User: The target is an N-acetyltransferase from Actinomycetota: MDVDVTHRPDRSRFEAEVDGQLAYLDYRRAGDTVVMPHTVVPSEIEGRGVAGELTRTAVAWARDHSLEIDAQCSYVRGWLAEHPDA

The starting binder is a nanobody: QVQLVESGGGLVQPGGSLRLSCAASGSFSHIWPMGWYRQAPGEQRESVASMEDDGTTDYADSVKGRFTISRDNAKNTVALQMNSLKPEDTAVYYCHAVVDGKYYLIGYWGQGTQVTVSS

Folding the sequences together gives this model.
């Protein structure tokens, strides 16, 4: 039931595989800023909290590395608004 | 929601050609990449060719020079012209498209069409 998120720095994204379907949150670094432009979820695994787990993991990673987040993805932007202490 | 319908698969001899087609229908505001993946028995599904809405293409190294992707944004269709086919091209070919969803981008798969290259 838990979503396992894997960081793939070689692909510049966070990945989650659920029921053989791969969801991801991509990013790019620009100095001390990390831009998060896309969150992609296969339709087969929508509604399972996958985007949320990808975001939580990516935000925690960015905070641990003292990176400023440019949330170009609307999901990440909304997630940050709902989690101001994250 | 979005449906992807593939056509054009079949049995062909080595050196032959096939043209795959895929049409997207349903509720969406924009389709970003459309393209093709394939999966042989016992293998992972792999990307074959994709085209962004602006015409930018990407091809797997194994098909460059032999396969050509084309896209009709007005009809929301993508096609794959497959020339100089080899037995190792045998696989189920899946149409794939990424569309805007309400909160994030959503990936859709077609049902797949079998391509068999055998003498």
């Amino acid at each position: 039931m838990d979503v396992d998120v894997t960081h793939r720095p070689d692909r510049s994204r966070f990945e989650a595989e659920v029921d053989g379907q791969l969801a991801y949150l991509d990013y790019r670094r620009a100095g001390d800023t990390v831009v998060m432009p896309h969150t992609v979820v296969p339709s087969e695994i929508e509604g399972r909290g996958v985007a949320g787990e990808l975001t939580r993991t990516a935000v925690a990673w960015a905070r641990d590395h003292s990176l400023e987040i440019d949330a170009q993805c609307s999901y990440v932007r909304g997630w940050l608004a709902e989690h101001p202490d994250a | 929601q979005v449906q992807l319908v593939e056509s054009g698969g079949g049995l062909v001899q080595p050196g032959g050609s096939l043209r795959l087609s895929c049409a997207a229908s349903g509720s969406f505001s924009h389709i970003w990449p459309m393209g093709w993946y394939r999966q042989a028995p016992g293998e992972q599904r792999e990307s074959v060719a994709s085209m962004e809405d602006d015409g930018t293409t990407d091809y797997a190294d194994s098909v460059k020079g032999r396969f050509t992707i084309s896209r009709d944004n007005a009809k929301n269709t993508v096609a794959l012209q497959m020339n100089s086919l080899k037995p190792e091209d045998t696989a189920v070919y899946y149409c794939h498209a990424v569309v805007d969803g309400k909160y994030y981008l959503i990936g859709y798969w077609g049902q797949g069409t079998q391509v068999t290259v055998s003498s």

Where do they meet?

Advisor: The nanobody's CDR3 runs along the target strand containing H38 to P42, pairing backbone to backbone. It also reaches target loop residues S43 and E46 and helical residues A51, S74 and Y75, while binder framework residue W109 hydrogen-bonds to target Q21. Numbering is sequential along each chain, not by an antibody scheme. All structures and binding effects here are computed, not measured. Each candidate is compared with the reference, the best design so far.

User: What does G107->A do in CDR3?

Advisor: Binder G107 makes backbone hydrogen bonds with target V41 and S43. With alanine, predicted binding is improved, and this becomes the reference. The same bonds remain, so the gain may come from alanine restricting a flexible backbone to a shape that suits the pairing.

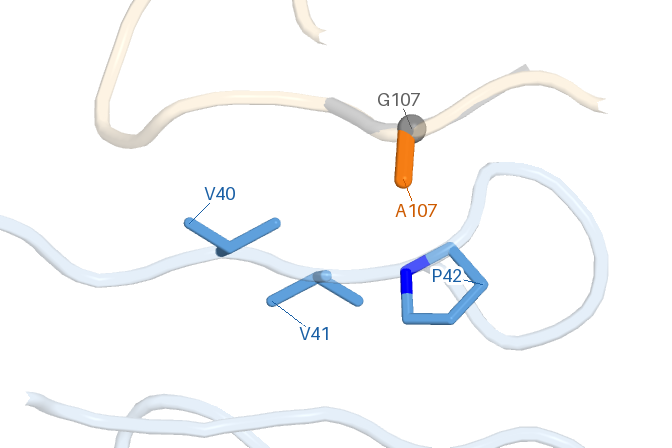
G107->A beside target V40, V41 and P42, with the old side chain gray, the new one orange and target residues blue. Each close-up shows one of several predicted models, with close polar atoms joined by dashes; only those that persist from model to model count as bonds in the text.

User: And A107->P at the same position?

Advisor: A107 holds those backbone bonds to target V41 and S43. Proline is computed to be strongly unfavorable, and no reliable pose emerges. It has no amide hydrogen to donate, which probably breaks the pairing.

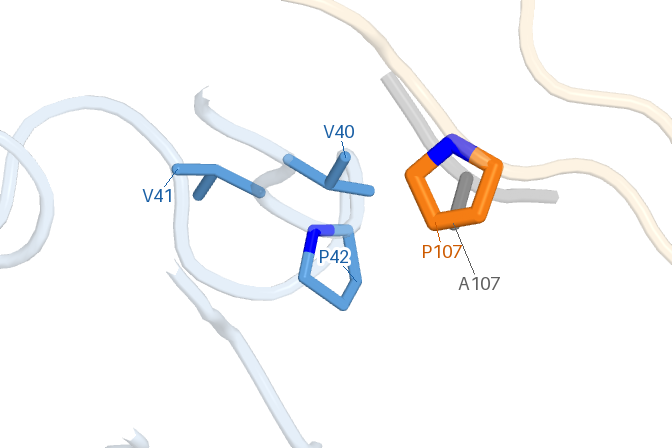
A107->P with target V40, V41 and P42.

User: What about I106->P, one residue earlier?

Advisor: Binder I106 rests against target S43 and E46. Predicted binding is greatly reduced, and the complex cannot be placed with confidence. Proline likely distorts the backbone between two strand-pairing residues, besides removing the isoleucine side chain.

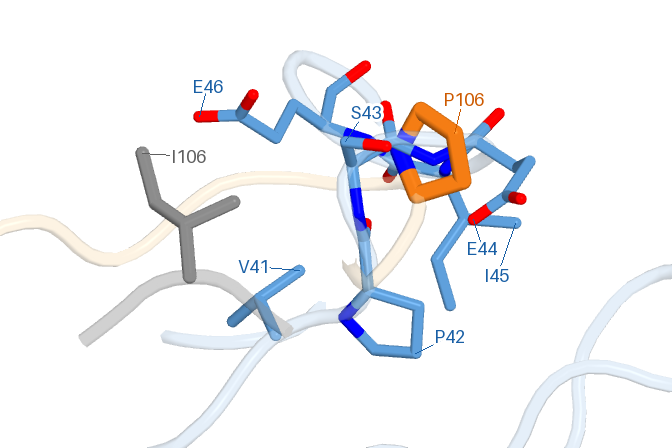
I106->P laid onto the earlier design's pose, with target V41 to E46.

User: How does Y104->W fare?

Advisor: Binder Y104 sits among target T39, V41, E46, A51 and Y75, and hydrogen-bonds to E46. Tryptophan brings a large reduction in predicted binding. It keeps all those contacts, so they do not explain the loss; the bulkier ring may fit the pocket with strain.

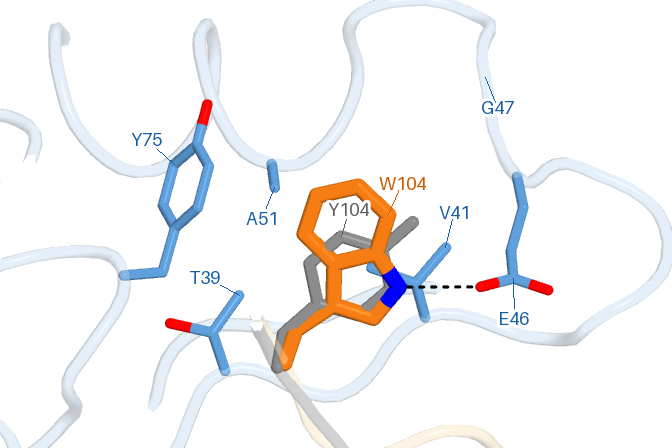
Y104->W among target T39, V41, E46, A51 and Y75.

User: And a smaller side chain, Y104->V?

Advisor: This replaces the same tyrosine, which spans the pocket from target T39 to E46. The substitution is computed to be unfavorable. Valine still touches target T39, V41 and Y75 but loses A51 and E46, including the hydrogen bond. Its short, branched shape may suit the pocket poorly. Y104 stays.

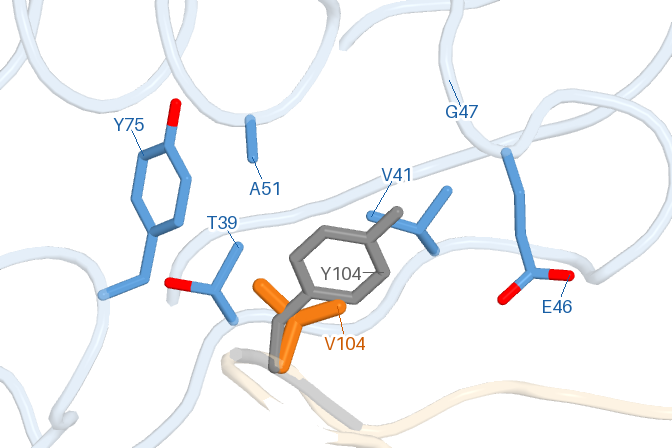
Y104->V among target T39, V41, E46, A51 and Y75.

User: What happens with Y103->E + L105->Y?

Advisor: In CDR3, Y103 lies against target Y75 and bonds through its backbone to S74 and Y75. L105 covers target H38 and V40 and pairs with the backbone of T39 and V41. Predicted binding is improved, and both substitutions enter the reference. The new residues keep those contacts, and binder W32 in CDR1 now meets target H38. That added packing may help, but this candidate cannot apportion the credit.

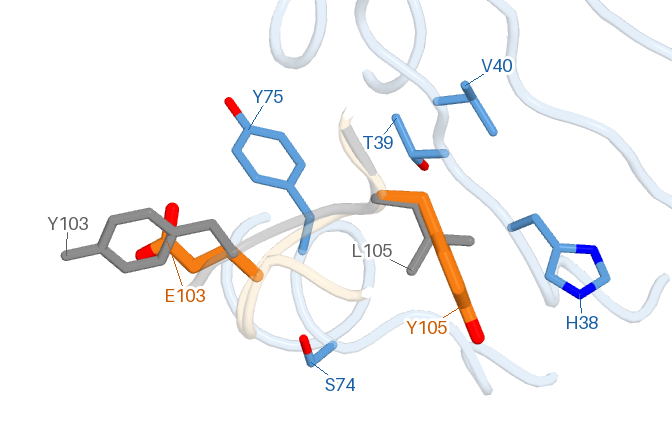
Y103->E + L105->Y with target H38, T39, V40, S74 and Y75.

User: What if A107->G restores the glycine now?

Advisor: A107 still bonds to the backbone of target V41 and S43. The reversal is computed to be highly unfavorable, leaving no dependable pose. Glycine does allow a pose in the starting design, so its cost seems to depend on its neighbors. The result fits the idea that alanine steadies this stretch.

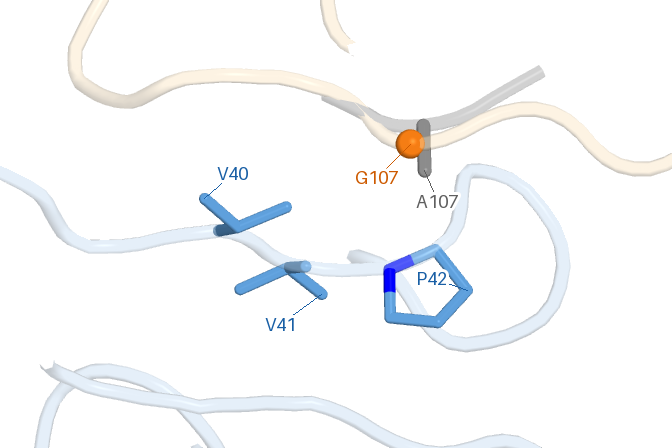
A107->G with target V40, V41 and P42.

User: What comes of Y105->E?

Advisor: Binder Y105 lies over target H38 and V40 while its backbone pairs with T39 and V41. Predicted binding is sharply reduced. Glutamate keeps these contacts and adds a hydrogen bond to H38, but binder W32 loses its hold on that histidine. A charged group is probably a poor cover for nonpolar V40, even with an extra bond.

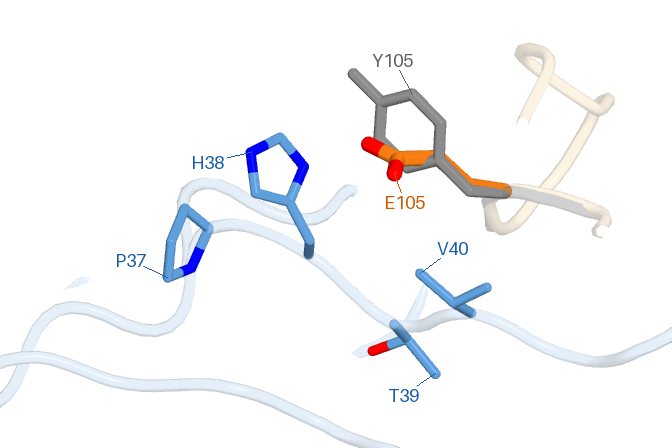
Y105->E with target P37, H38, T39 and V40.

User: How about Y108->A?

Advisor: Binder Y108, at the end of CDR3, leans on target S43. Alanine is computed to be very unfavorable, and the model finds no convincing pose. So small a contact hardly explains this; the ring may also support the binder's own loop.

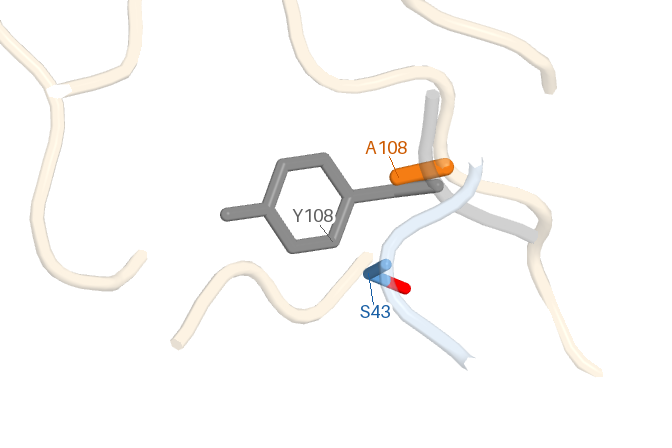
Y108->A beside target S43.

User: What does Y105->W do?

Advisor: The tyrosine covers target H38 and V40. With tryptophan, predicted binding is essentially unchanged, so the reference keeps Y105. The side-chain contacts and backbone pairing persist, suggesting that this surface accepts a larger ring without rewarding it.

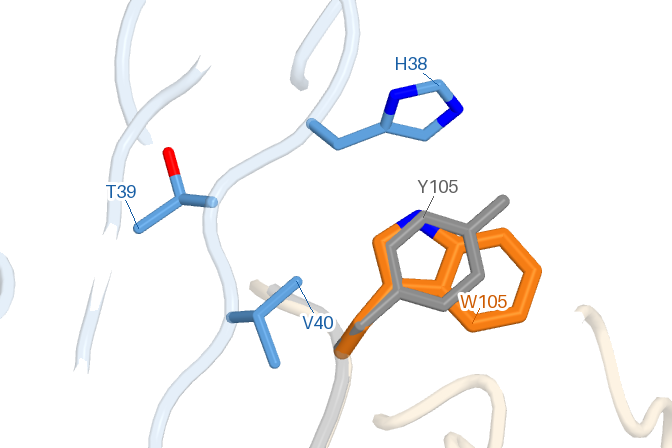
Y105->W with target H38, T39 and V40.

User: And E103->Y, keeping Y105?

Advisor: Binder E103 touches target Y75 and makes backbone bonds to S74 and Y75. Restoring tyrosine greatly reduces predicted binding. Those contacts survive, but binder W32 no longer meets target H38. Glutamate therefore matters when Y105 is present, and L105->Y alone does not account for the earlier gain. The effect may be indirect, through how the loops sit.

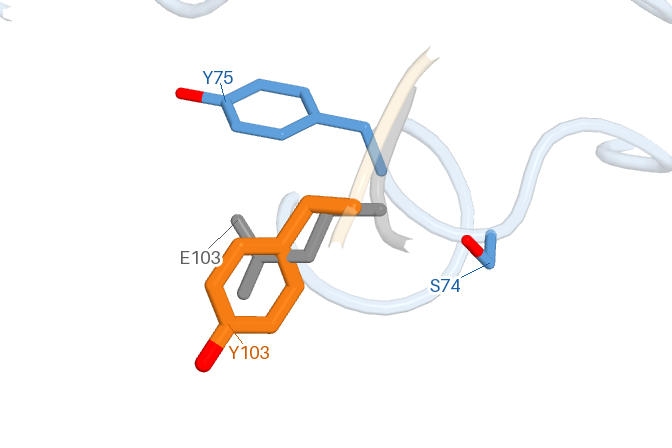
E103->Y with target S74 and Y75.

User: What about Y108->T?

Advisor: Here again the binder's tyrosine rests on target S43. Threonine is computed to be strongly unfavorable and makes no lasting contact with the target. Together with alanine, this suggests that the position needs the reach or bulk of a ring, which a small hydroxyl-bearing residue cannot supply.

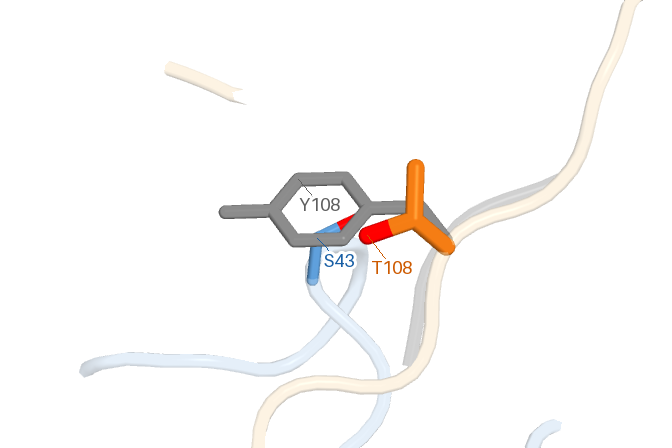
Y108->T beside target S43.

User: What does P33->I do in CDR1?

Advisor: Binder P33 has no consistent contact with the target. Predicted binding is improved, and I33 joins the reference. Isoleucine only grazes Y24 on a target strand, which seems too little to explain the gain. Removing proline might also let neighboring binder W32 settle better.

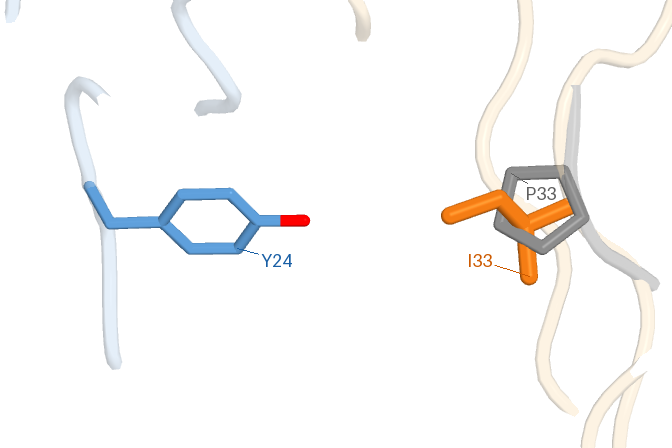
P33->I near target Y24.

User: How does K102->E + I106->F turn out?

Advisor: In CDR3, K102 makes a backbone hydrogen bond to target S74, and I106 contacts target S43 and E46. The pair is computed to be highly unfavorable. E102 only brushes S74, and F106 keeps E46 but loses S43. Binder Y104 also loses its packing and bond with target E46, and binder W109 its bond to target Q21. The loop appears to shift, though either the charge reversal or the larger ring could be responsible.

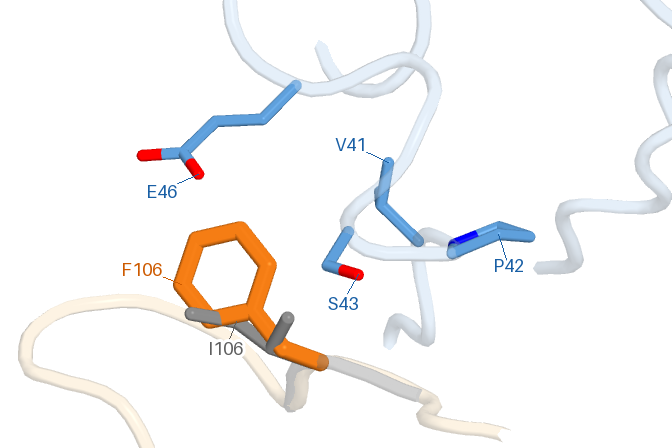
I106->F with target V41, P42, S43 and E46.

User: And V98->L + E103->D?

Advisor: Binder V98 in CDR3 touches target V40, while E103 engages target S74 and Y75. Predicted binding is reduced. Both replacements keep their contacts, but the bond from binder W109 to target Q21 disappears. A longer side chain at 98 or a shorter one at 103 may nudge the binder out of position; the two cannot be separated here.

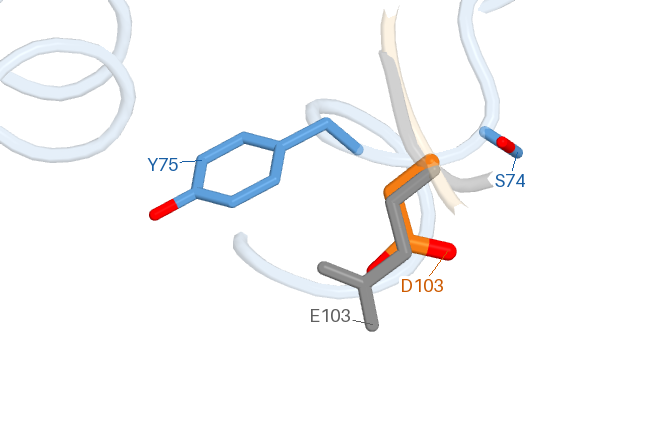
E103->D with target S74 and Y75.

User: What about Y105->W + A107->K?

Advisor: Binder Y105 covers target H38 and V40, and both positions pair with the target's backbone, A107 at V41 and S43. The combination is computed to be unfavorable, although all these contacts remain. Since W105 alone is neutral in an earlier reference, lysine is the likelier cause, perhaps because it is long and charged where a methyl group suffices.

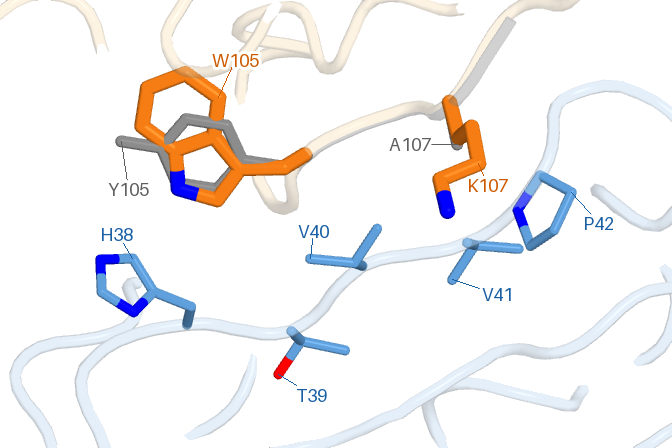
Y105->W + A107->K with target H38 to P42.

User: What is the effect of Y104->L + Y105->F?

Advisor: Binder Y104 fills its pocket and bonds to target E46, and Y105 lies on target H38 and V40. Predicted binding is about unchanged, so the reference stands. F105 preserves the tyrosine's contacts, while L104 touches only target T39 and Y75. The bond to E46 is thus dispensable in this combination. Leucine may fit better than valine, or phenylalanine may offset a loss.

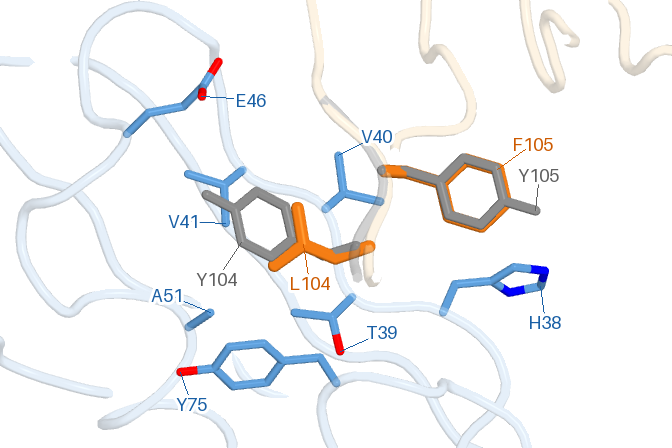
Y104->L + Y105->F with target H38 to V41, E46, A51 and Y75.

User: Which design is best overall?

Advisor: The one carrying P33->I + Y103->E + L105->Y + G107->A. Its predicted binding is greatly improved over the start, and its interface is modelled with confidence.

Its sequence is: QVQLVESGGGLVQPGGSLRLSCAASGSFSHIWIMGWYRQAPGEQRESVASMEDDGTTDYADSVKGRFTISRDNAKNTVALQMNSLKPEDTAVYYCHAVVDGKEYYIAYWGQGTQVTVSS

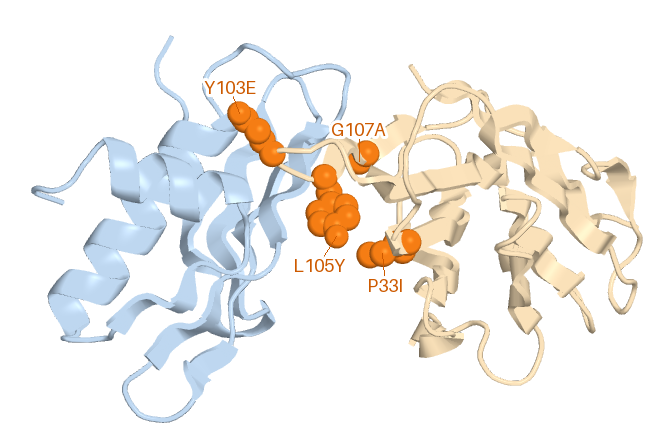
The whole final complex, with the target pale blue, the binder pale orange and side chains that differ from the start as orange spheres.

User: So what does this target want from a binder?

Advisor: The predictions favor a CDR3 whose backbone pairs with target T39, V41 and S43 through binder positions 105 and 107, and bonds to target S74 and Y75 through 102 and 103. Alanine is preferred at 107. Position 105 suits an aromatic ring over target H38 and V40, and with tyrosine there, 103 does much better as glutamate than as tyrosine. Tyrosine suits the pocket at 104, though leucine is tolerated alongside F105.

The favored binder also keeps I106 and Y108 against target S43, V98 on target V40, W32 on target H38 and W109 bonded to target Q21, with isoleucine in place of proline at 33.

The predictions argue against proline at 106 or 107, glycine at 107, tryptophan or valine at 104, glutamate at 105 and small residues at 108. K102->E, I106->F, V98->L, E103->D and A107->K are suspect too, though each appears only as part of a pair.